Target, a DNA-binding helix-turn-helix protein from Bifidobacterium: MTFQESLSKAIELQRVRLGVSVAEFAERLGITRQYYYELRQNKTLWKIDDLGKIAEALELESVWTLLDMAKHESGLVQNLAV

Starting nanobody, numbered sequentially along the chain: QVQLQESGGGLVQAGGSLRLSCAASGTISSDDIMGWYRQAPGKEREFVAAITDDSFAEYADSVKGRFTISRDNAKNTVYLQMNSLKPEDTAVYYCAVIIFYRDTVDEDTYWGQGTQVTVSS

Predicted starting complex, target first:
Amino acid sequence: MTFQESLSKAIELQRVRLGVSVAEFAERLGITRQYYYELRQNKTLWKIDDLGKIAEALELESVWTLLDMAKHESGLVQNLAV
Amino acid sequence: QVQLQESGGGLVQAGGSLRLSCAASGTISSDDIMGWYRQAPGKEREFVAAITDDSFAEYADSVKGRFTISRDNAKNTVYLQMNSLKPEDTAVYYCAVIIFYRDTVDEDTYWGQGTQVTVSS
């Protein structure tokens, strides 16, 4: 599992926990639903500069909380960035 | 192409327990999210619980501490253990699978037909 894949899983699980629809979450991020699905599937990459906005949209305390969630997802699966 | 079959619903007294099961047919990846939603009469369907392949589970605030979601990947089955049931938990409970790597907005989530849970006071 790549970092981008781990990040997408962490984001989706937190969105589902909050009960926020894809449409509402995409609105929070200022993107379309279509573009959100492309990010979730890693057809395009989450930008590092957007992590703060993502954490805010997920109602998380910080970017570091989001990264800890992504690290949890990656640390339990052999995942080689190639 | 995933089909979901819930079971385990029924009538129970307040304070009681029930265990729901949902068996999936078809191919489910460990990357897919399995979960439970519910719909009471006259209300919108609401999130109850979801679980990933790492046994990382999330719950709605209203059920946290009372409900436990678990997953058996060998059987493609998700469970919901419901304890300390209240009349407000009365609803039709739906199993759901979110197919993580599907790129169509219309077909990334599959739903079961639902199972009735009735909690009498």

All structures and binding changes here are computed, not measured, and reflect how a structure prediction model rates each variant's interface.

## Variant 1

With I33->R, the predicted interaction with the target suffers. In the starting design, I33 of CDR1 rests against target E12. Arginine could in principle pair with that glutamate, but the variant cannot be placed reliably on the target. A long, charged side chain may fit poorly where a compact hydrophobic one sat.

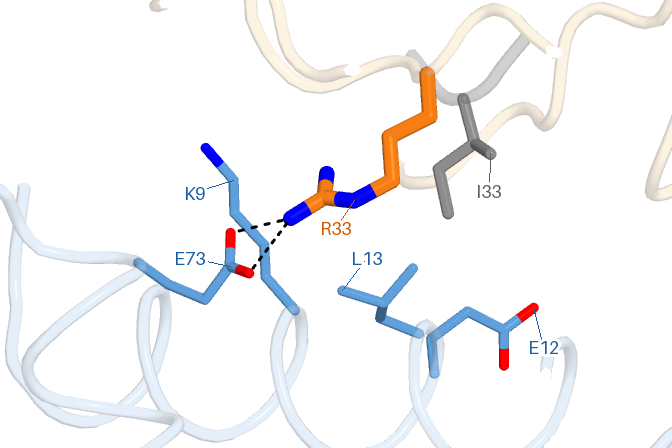
I33->R near target K9, E12, L13 and E73, with the old side chain gray, the new one orange and target residues blue. Here and below, any dashes link polar atoms that lie close in one sampled model; a bond that most other predictions lack is treated as absent in the text.

## Variant 2

D31->V + D53->W + F56->Y lowers predicted affinity. D31 in CDR1 and D53 in CDR2 both form salt bridges with target K9, while F56 lies against target L13. No dependable bound structure emerges. Removing both acidic partners of the lysine could be costly, as could the added bulk, but the effects cannot be separated.

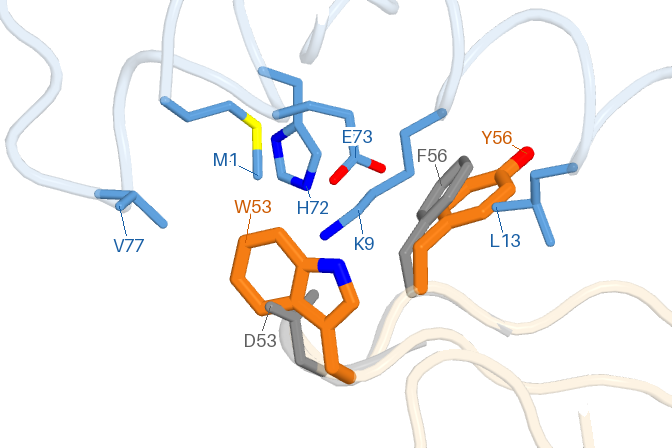
F56->Y and D53->W laid onto the earlier pose, near target K9, L13, H72 and E73.

## Variant 3

The binder with R102->N + V105->R is predicted to roughly match the starting design. In CDR3, R102 has a backbone hydrogen bond with target Q41, which N102 only grazes. Position 105 trades contact with target Y37 for a backbone hydrogen bond with target R33. The changes may offset each other, and neither is kept.

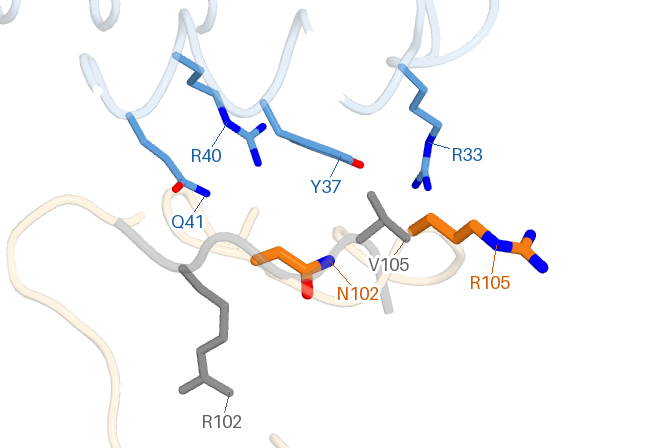
V105->R and R102->N with target R33, Y37, R40 and Q41.

## Variant 4

Y59->N has no expected effect on affinity. Tyrosine and asparagine alike merely brush target R17, so the aromatic ring at this CDR2 position seems to contribute little. Y59 stays.

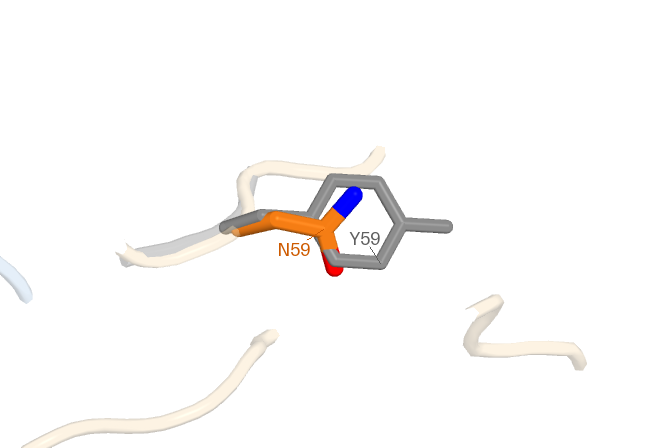
Y59->N with the old binder laid onto the new pose and no target residue near enough to draw.

## Variant 5

In the presence of F100->Y + R102->S, modelled binding appears unaffected. F100 of CDR3 nestles among target S8, K9, E12 and R40. Tyrosine keeps those contacts and adds hydrogen bonds to the backbone of S8, K9 and R40. S102 retains the backbone bond with target Q41, and binder V105 and D106 gain polar links to target Y37 and R33, respectively. These additions bring no advantage, perhaps because they replace bonds to water.

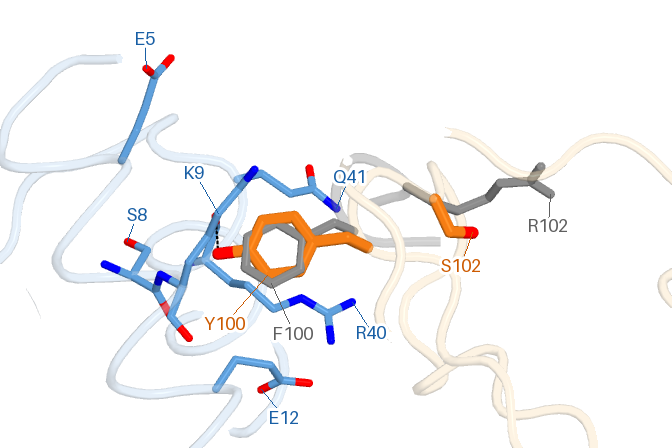
F100->Y and R102->S with target S8, K9, E12, R40 and Q41.

## Variant 6

I99->V + F100->K + R102->Y gives predicted binding about equivalent to the starting design's. The binder shifts, and V99 loses isoleucine's faint contact with target R40. K100 keeps only R40 among the ring's partners, bringing two positive charges together, and Y102 hardly reaches target Q41. Binder D108 loses its salt bridge to R40, while D106 gains one to target R33. The new pose may compensate for the losses.

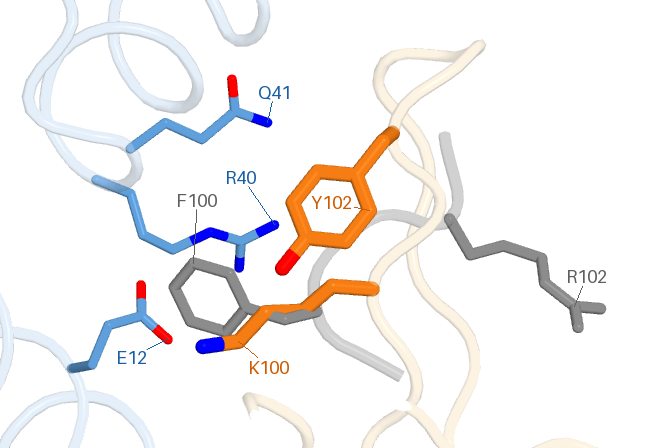
F100->K and R102->Y near target E12, R40 and Q41, with the old binder laid onto the new pose.

## Variant 7

With I33->R + D54->Y, the modelled interaction suffers. Tyrosine removes the negative charge that D54 of CDR2 holds near target E73, but arginine again replaces the isoleucine beside target E12, and the binder's placement is uncertain. Since I33->R is harmful alone, this says little about position 54.

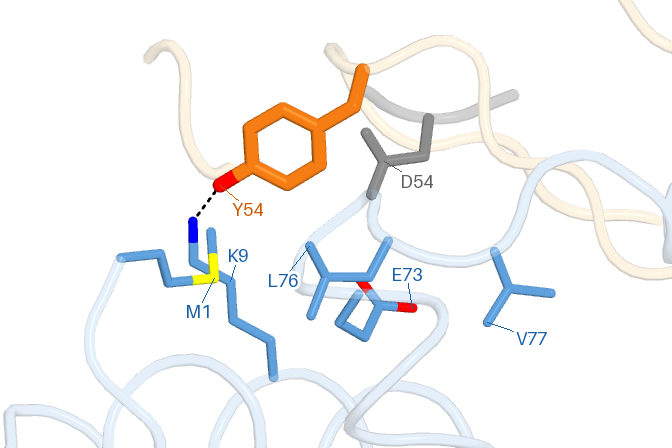
D54->Y with target M1, K9, E73, L76 and V77.

## Variant 8

A50->D reduces predicted affinity. A50 in CDR2 lightly contacts target V16, and the aspartate variant yields no trustworthy complex. A carboxylate beside this hydrophobic stretch of helix would probably shed water without finding a partner, and it also needs more room than alanine.

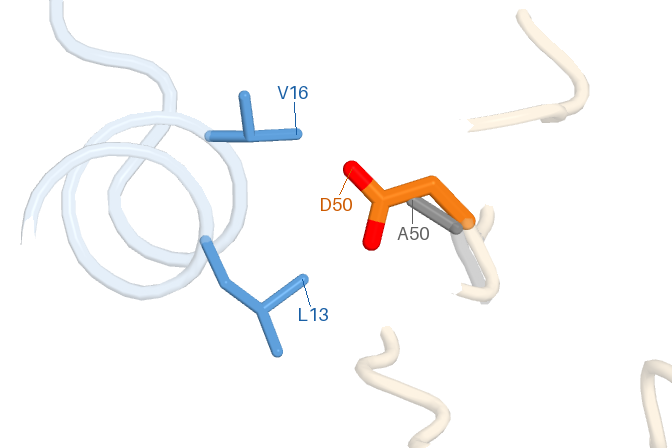
A50->D laid onto the earlier pose, beside target L13 and V16.

## Variant 9

The binder with D31->E + Y59->H + R102->S is expected to perform about as well as the starting design. E31 keeps the charge but loses the salt bridge to target K9, and H59 loses a marginal contact with target R17. S102 preserves the backbone hydrogen bond with target Q41. The bridge from position 31 seems dispensable here, possibly because binder D53 also serves K9.

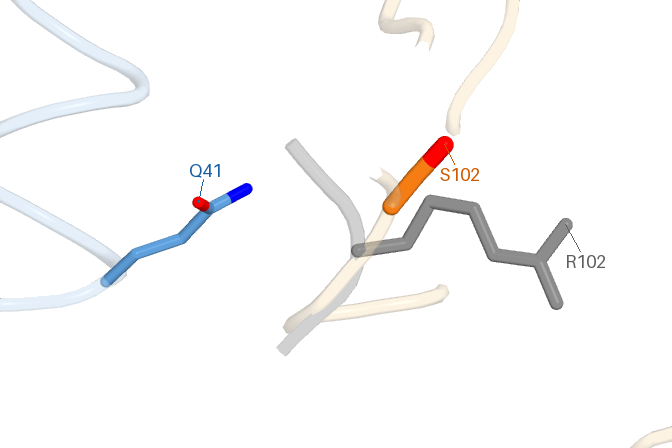
R102->S beside target Q41.

## Variant 10

The expected effect of F56->H + D108->P on affinity is negligible. In a shifted pose, H56 leaves target L13 for M1 and E73, hydrogen bonding to both the side chain and backbone of E73. Proline in CDR3 gives up the salt bridge to target R40, while binder E107 gains one to target R15. This looks like an even exchange, and the starting design remains the best so far.

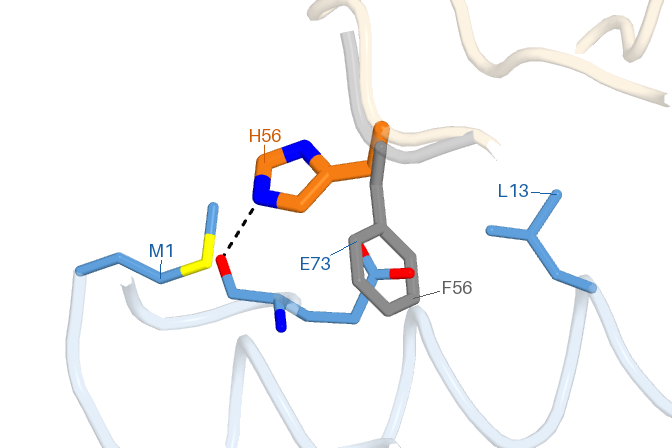
F56->H near target M1, L13 and E73, with the old binder laid onto the new pose.

## Variant 11

With D53->S + R102->H + D103->P, predicted binding appears unaffected. S53 loses the salt bridge to target K9, and H102 the backbone bond with target Q41. Position 103 swaps faint contacts with target Q41 and K43 for one with R33. As the binder shifts, its F100 leaves target E12 and its D108 leaves target R40. The contacts do not explain why so many losses are tolerated.

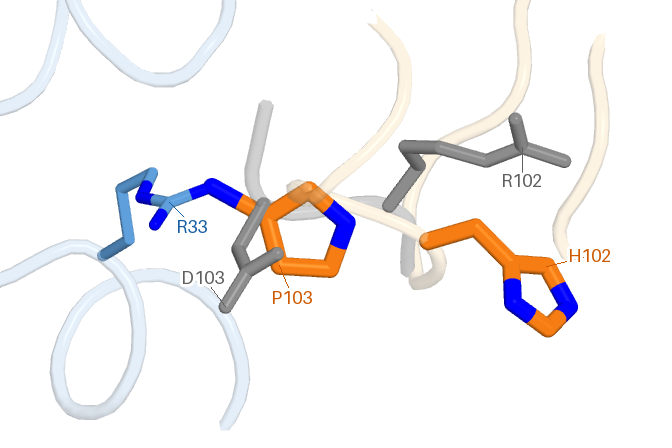
D103->P and R102->H near target R33, with the old binder laid onto the new pose.

## Variant 12

A50->Y + D53->E + D103->E produces looser predicted binding than the best design so far. Two mutations lengthen acids, one paired with target K9 and one skimming target Q41 and K43. The other puts a large ring where alanine just reaches target V16. No reliable binding arrangement results. Crowding at position 50 is a plausible cause, though it is not isolated.

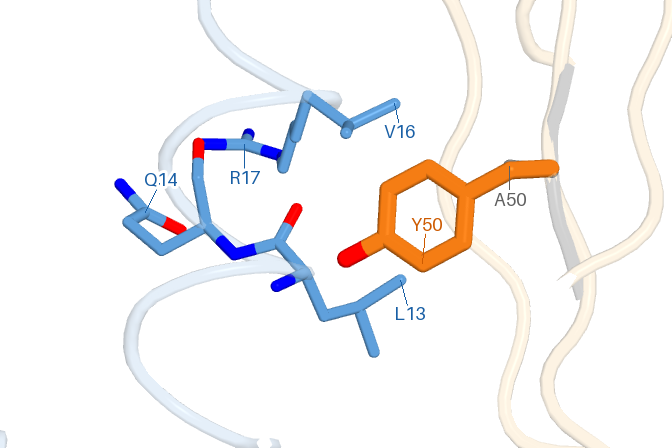
A50->Y laid onto the earlier pose, near target L13, Q14, V16 and R17.

## Variant 13

With D54->S + E58->M, the predicted interaction benefits. Serine replaces a likely repulsion from target E73 with hydrogen bonds to its side chain and backbone. In the same loop, E58 touches target L13 and forms a salt bridge with R17. Methionine gives up the bridge but spreads over target L13, Q14, R17 and M69, a surface that appears to suit a nonpolar chain. Binder D108 also comes near the similarly charged target E12. Either mutation could drive the gain, and both are carried forward.

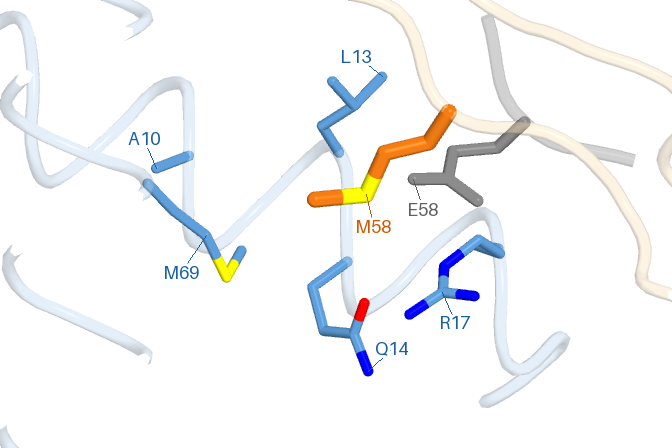
E58->M with target L13, Q14, R17 and M69.

## Variant 14

S54->M leaves predicted affinity about unchanged. Methionine exchanges the hydrogen bonds with target E73 for close contact with target M1 and E73. Those bonds therefore seem optional: any benefit at position 54 may come from removing the negative charge. Serine stays.

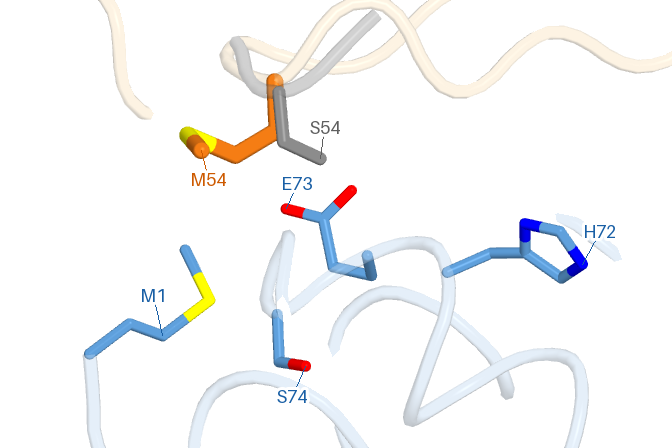
S54->M with target M1, H72, E73 and S74.

## Variant 15

The binder with M58->L is predicted to outbind the best design so far. Leucine keeps target L13, Q14 and R17, and trades M69 for V82. Nearby, binder T52 gains contact with target L13 and binder F56 with target V82. The branched, less flexible side chain may seat CDR2 more snugly against the helix. L58 is carried forward.

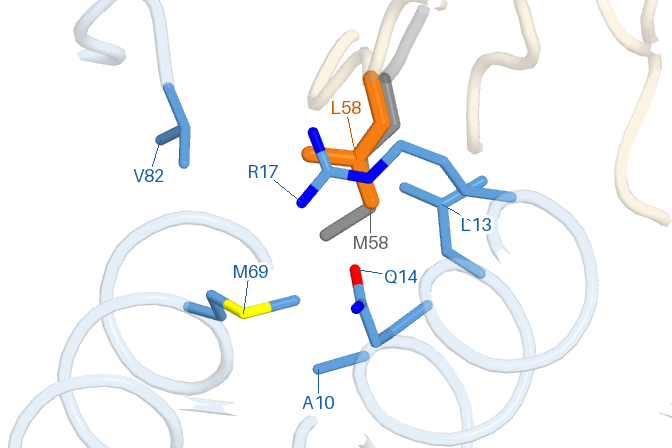
M58->L with target L13, Q14, R17, M69 and V82.

## Variant 16

The predicted effect of A50->I + F56->Y on affinity is detrimental. A50 only skims target L13, whereas isoleucine presses against L13 and V16. Y56 keeps target L13, M69, H72 and E73 but loses V82. Binder V105 gains target Y37, but framework F47 loses target V16, S54 fits less closely against target E73, and L58 loses target Q14. Extra bulk at 50 may displace its neighbors, although the new hydroxyl at 56 could also contribute.

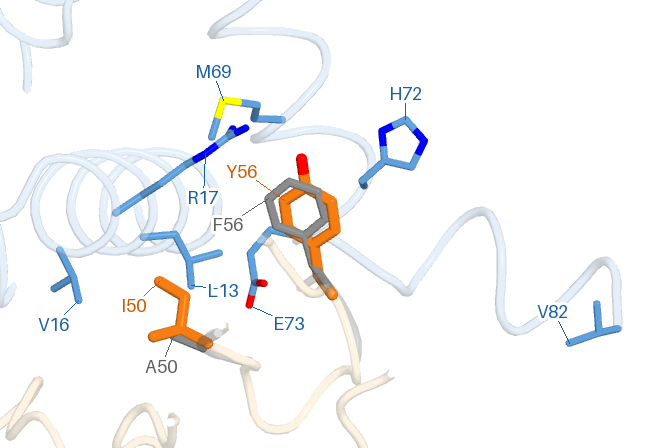
F56->Y and A50->I with target L13, V16, M69, H72, E73 and V82.

## Variant 17

In the presence of D53->G + T104->S + V105->A, modelled binding appears greatly enhanced. Glycine gives up the salt bridge to target K9 but also removes a negative charge near target E73. In CDR3, S104 settles against target Y37, which threonine only brushed, and A105 drops a slight contact with target R33. Binder D31 gains a backbone hydrogen bond with K9, and binder D103 a hydrogen bond to target Q41. Smaller side chains may let both loops settle better, though no single mutation can be credited. All three are kept.

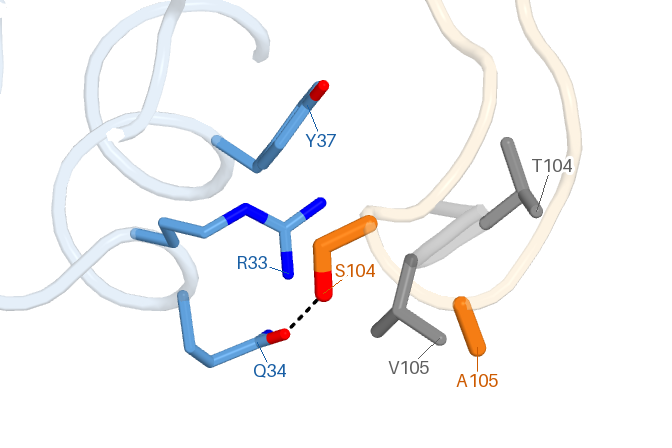
T104->S and V105->A with target R33, Q34 and Y37.

## Variant 18

Y59->D + F100->E produces far looser predicted binding than the best design so far. D59 turns a faint contact with target R17 into a backbone hydrogen bond. E100 still touches target R40, but loses the ring's fit against S8, K9 and E12 and the backbone bond with R40. Both it and binder E107 now place negative charge near target E12. Binder Y101 and D103 lose their hold on target Q41, despite new CDR3 links to target Y37 and R15. Lysine at 100 was tolerated in an earlier design, so charge repulsion may matter beyond the missing ring, though D59 could share the blame.

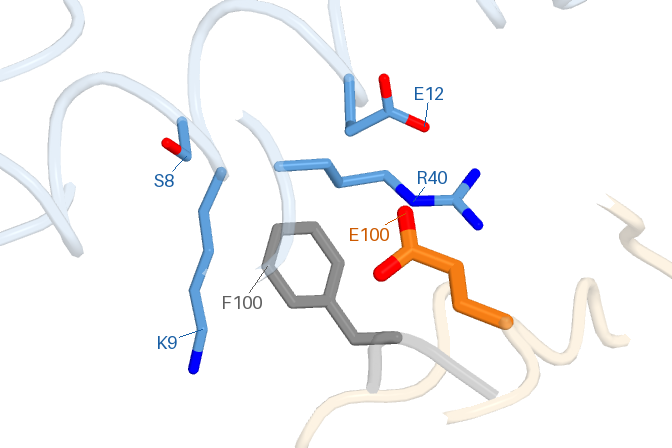
F100->E with target S8, K9, E12 and R40.

## Variant 19

With Y101->R + R102->H + D103->Y, the predicted interaction suffers. Y101 leans on target Q41, which arginine scarcely reaches. H102 keeps the backbone bond with target R40 and adds one with Q41. Y103 forfeits a hydrogen bond to Q41 and a salt bridge to target K43, leaving only glancing contacts. Binder S104 also loses target Y37, and D31 its backbone bond with target K9. Since position 102 has tolerated varied replacements, the changes at 101 and 103 are the likelier causes.

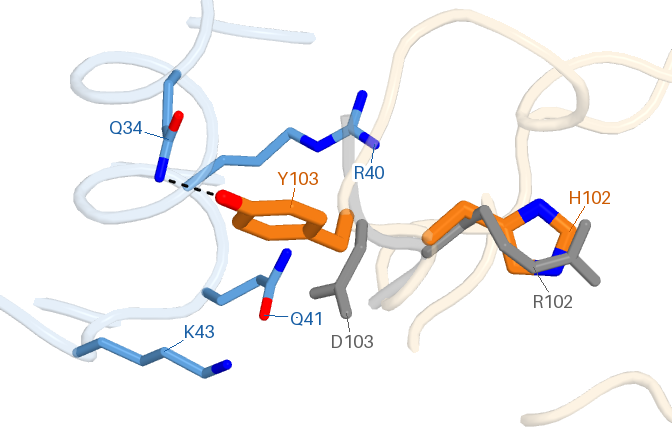
D103->Y and R102->H with target Q34, R40, Q41 and K43.

## What this target wants

The best design overall is variant 17, which carries D53->G + D54->S + E58->L + T104->S + V105->A. It has a confidently modelled interface and far better predicted binding than the start.

Final sequence: QVQLQESGGGLVQAGGSLRLSCAASGTISSDDIMGWYRQAPGKEREFVAAITGSSFALYADSVKGRFTISRDNAKNTVYLQMNSLKPEDTAVYYCAVIIFYRDSADEDTYWGQGTQVTVSS

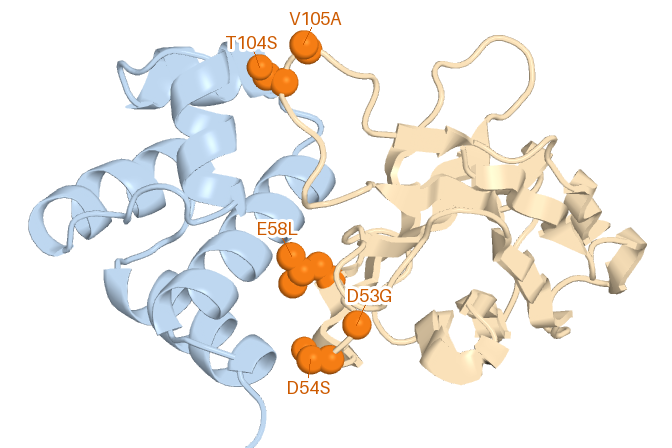
The whole final complex, with the target pale blue, the binder pale orange and side chains that differ from the start as orange spheres.

The predictions favor nonpolar cover for the target helix bearing L13, V16 and R17, supplied by binder I33, F47, F56, L58 and I98. Position 58 gives the clearest evidence, with leucine preferred over methionine. Near target E73, they favor an uncharged CDR2: T52 and S54 hydrogen bond to the glutamate, methionine also serves at 54, and glycine occupies 53.

In CDR3, the favored arrangement sets F100 among target S8, K9, E12 and R40, with tyrosine a tolerated alternative. Y101 and D103 engage target Q41, and small residues at 104 and 105 accompany S104's contact with target Y37. Binder D31, D103 and D108 pair with target K9, K43 and R40, respectively, although the bridges from 31 and 108 could be lost in earlier designs without a net penalty. Positions 59 and 102 appear permissive.

The predictions argue against arginine at 33 and for keeping alanine at 50, where every larger replacement came with weaker modelled binding. On evidence from combined mutations only, they also disfavor an acid at 100, tyrosine at 56, and replacing Y101 and D103 together.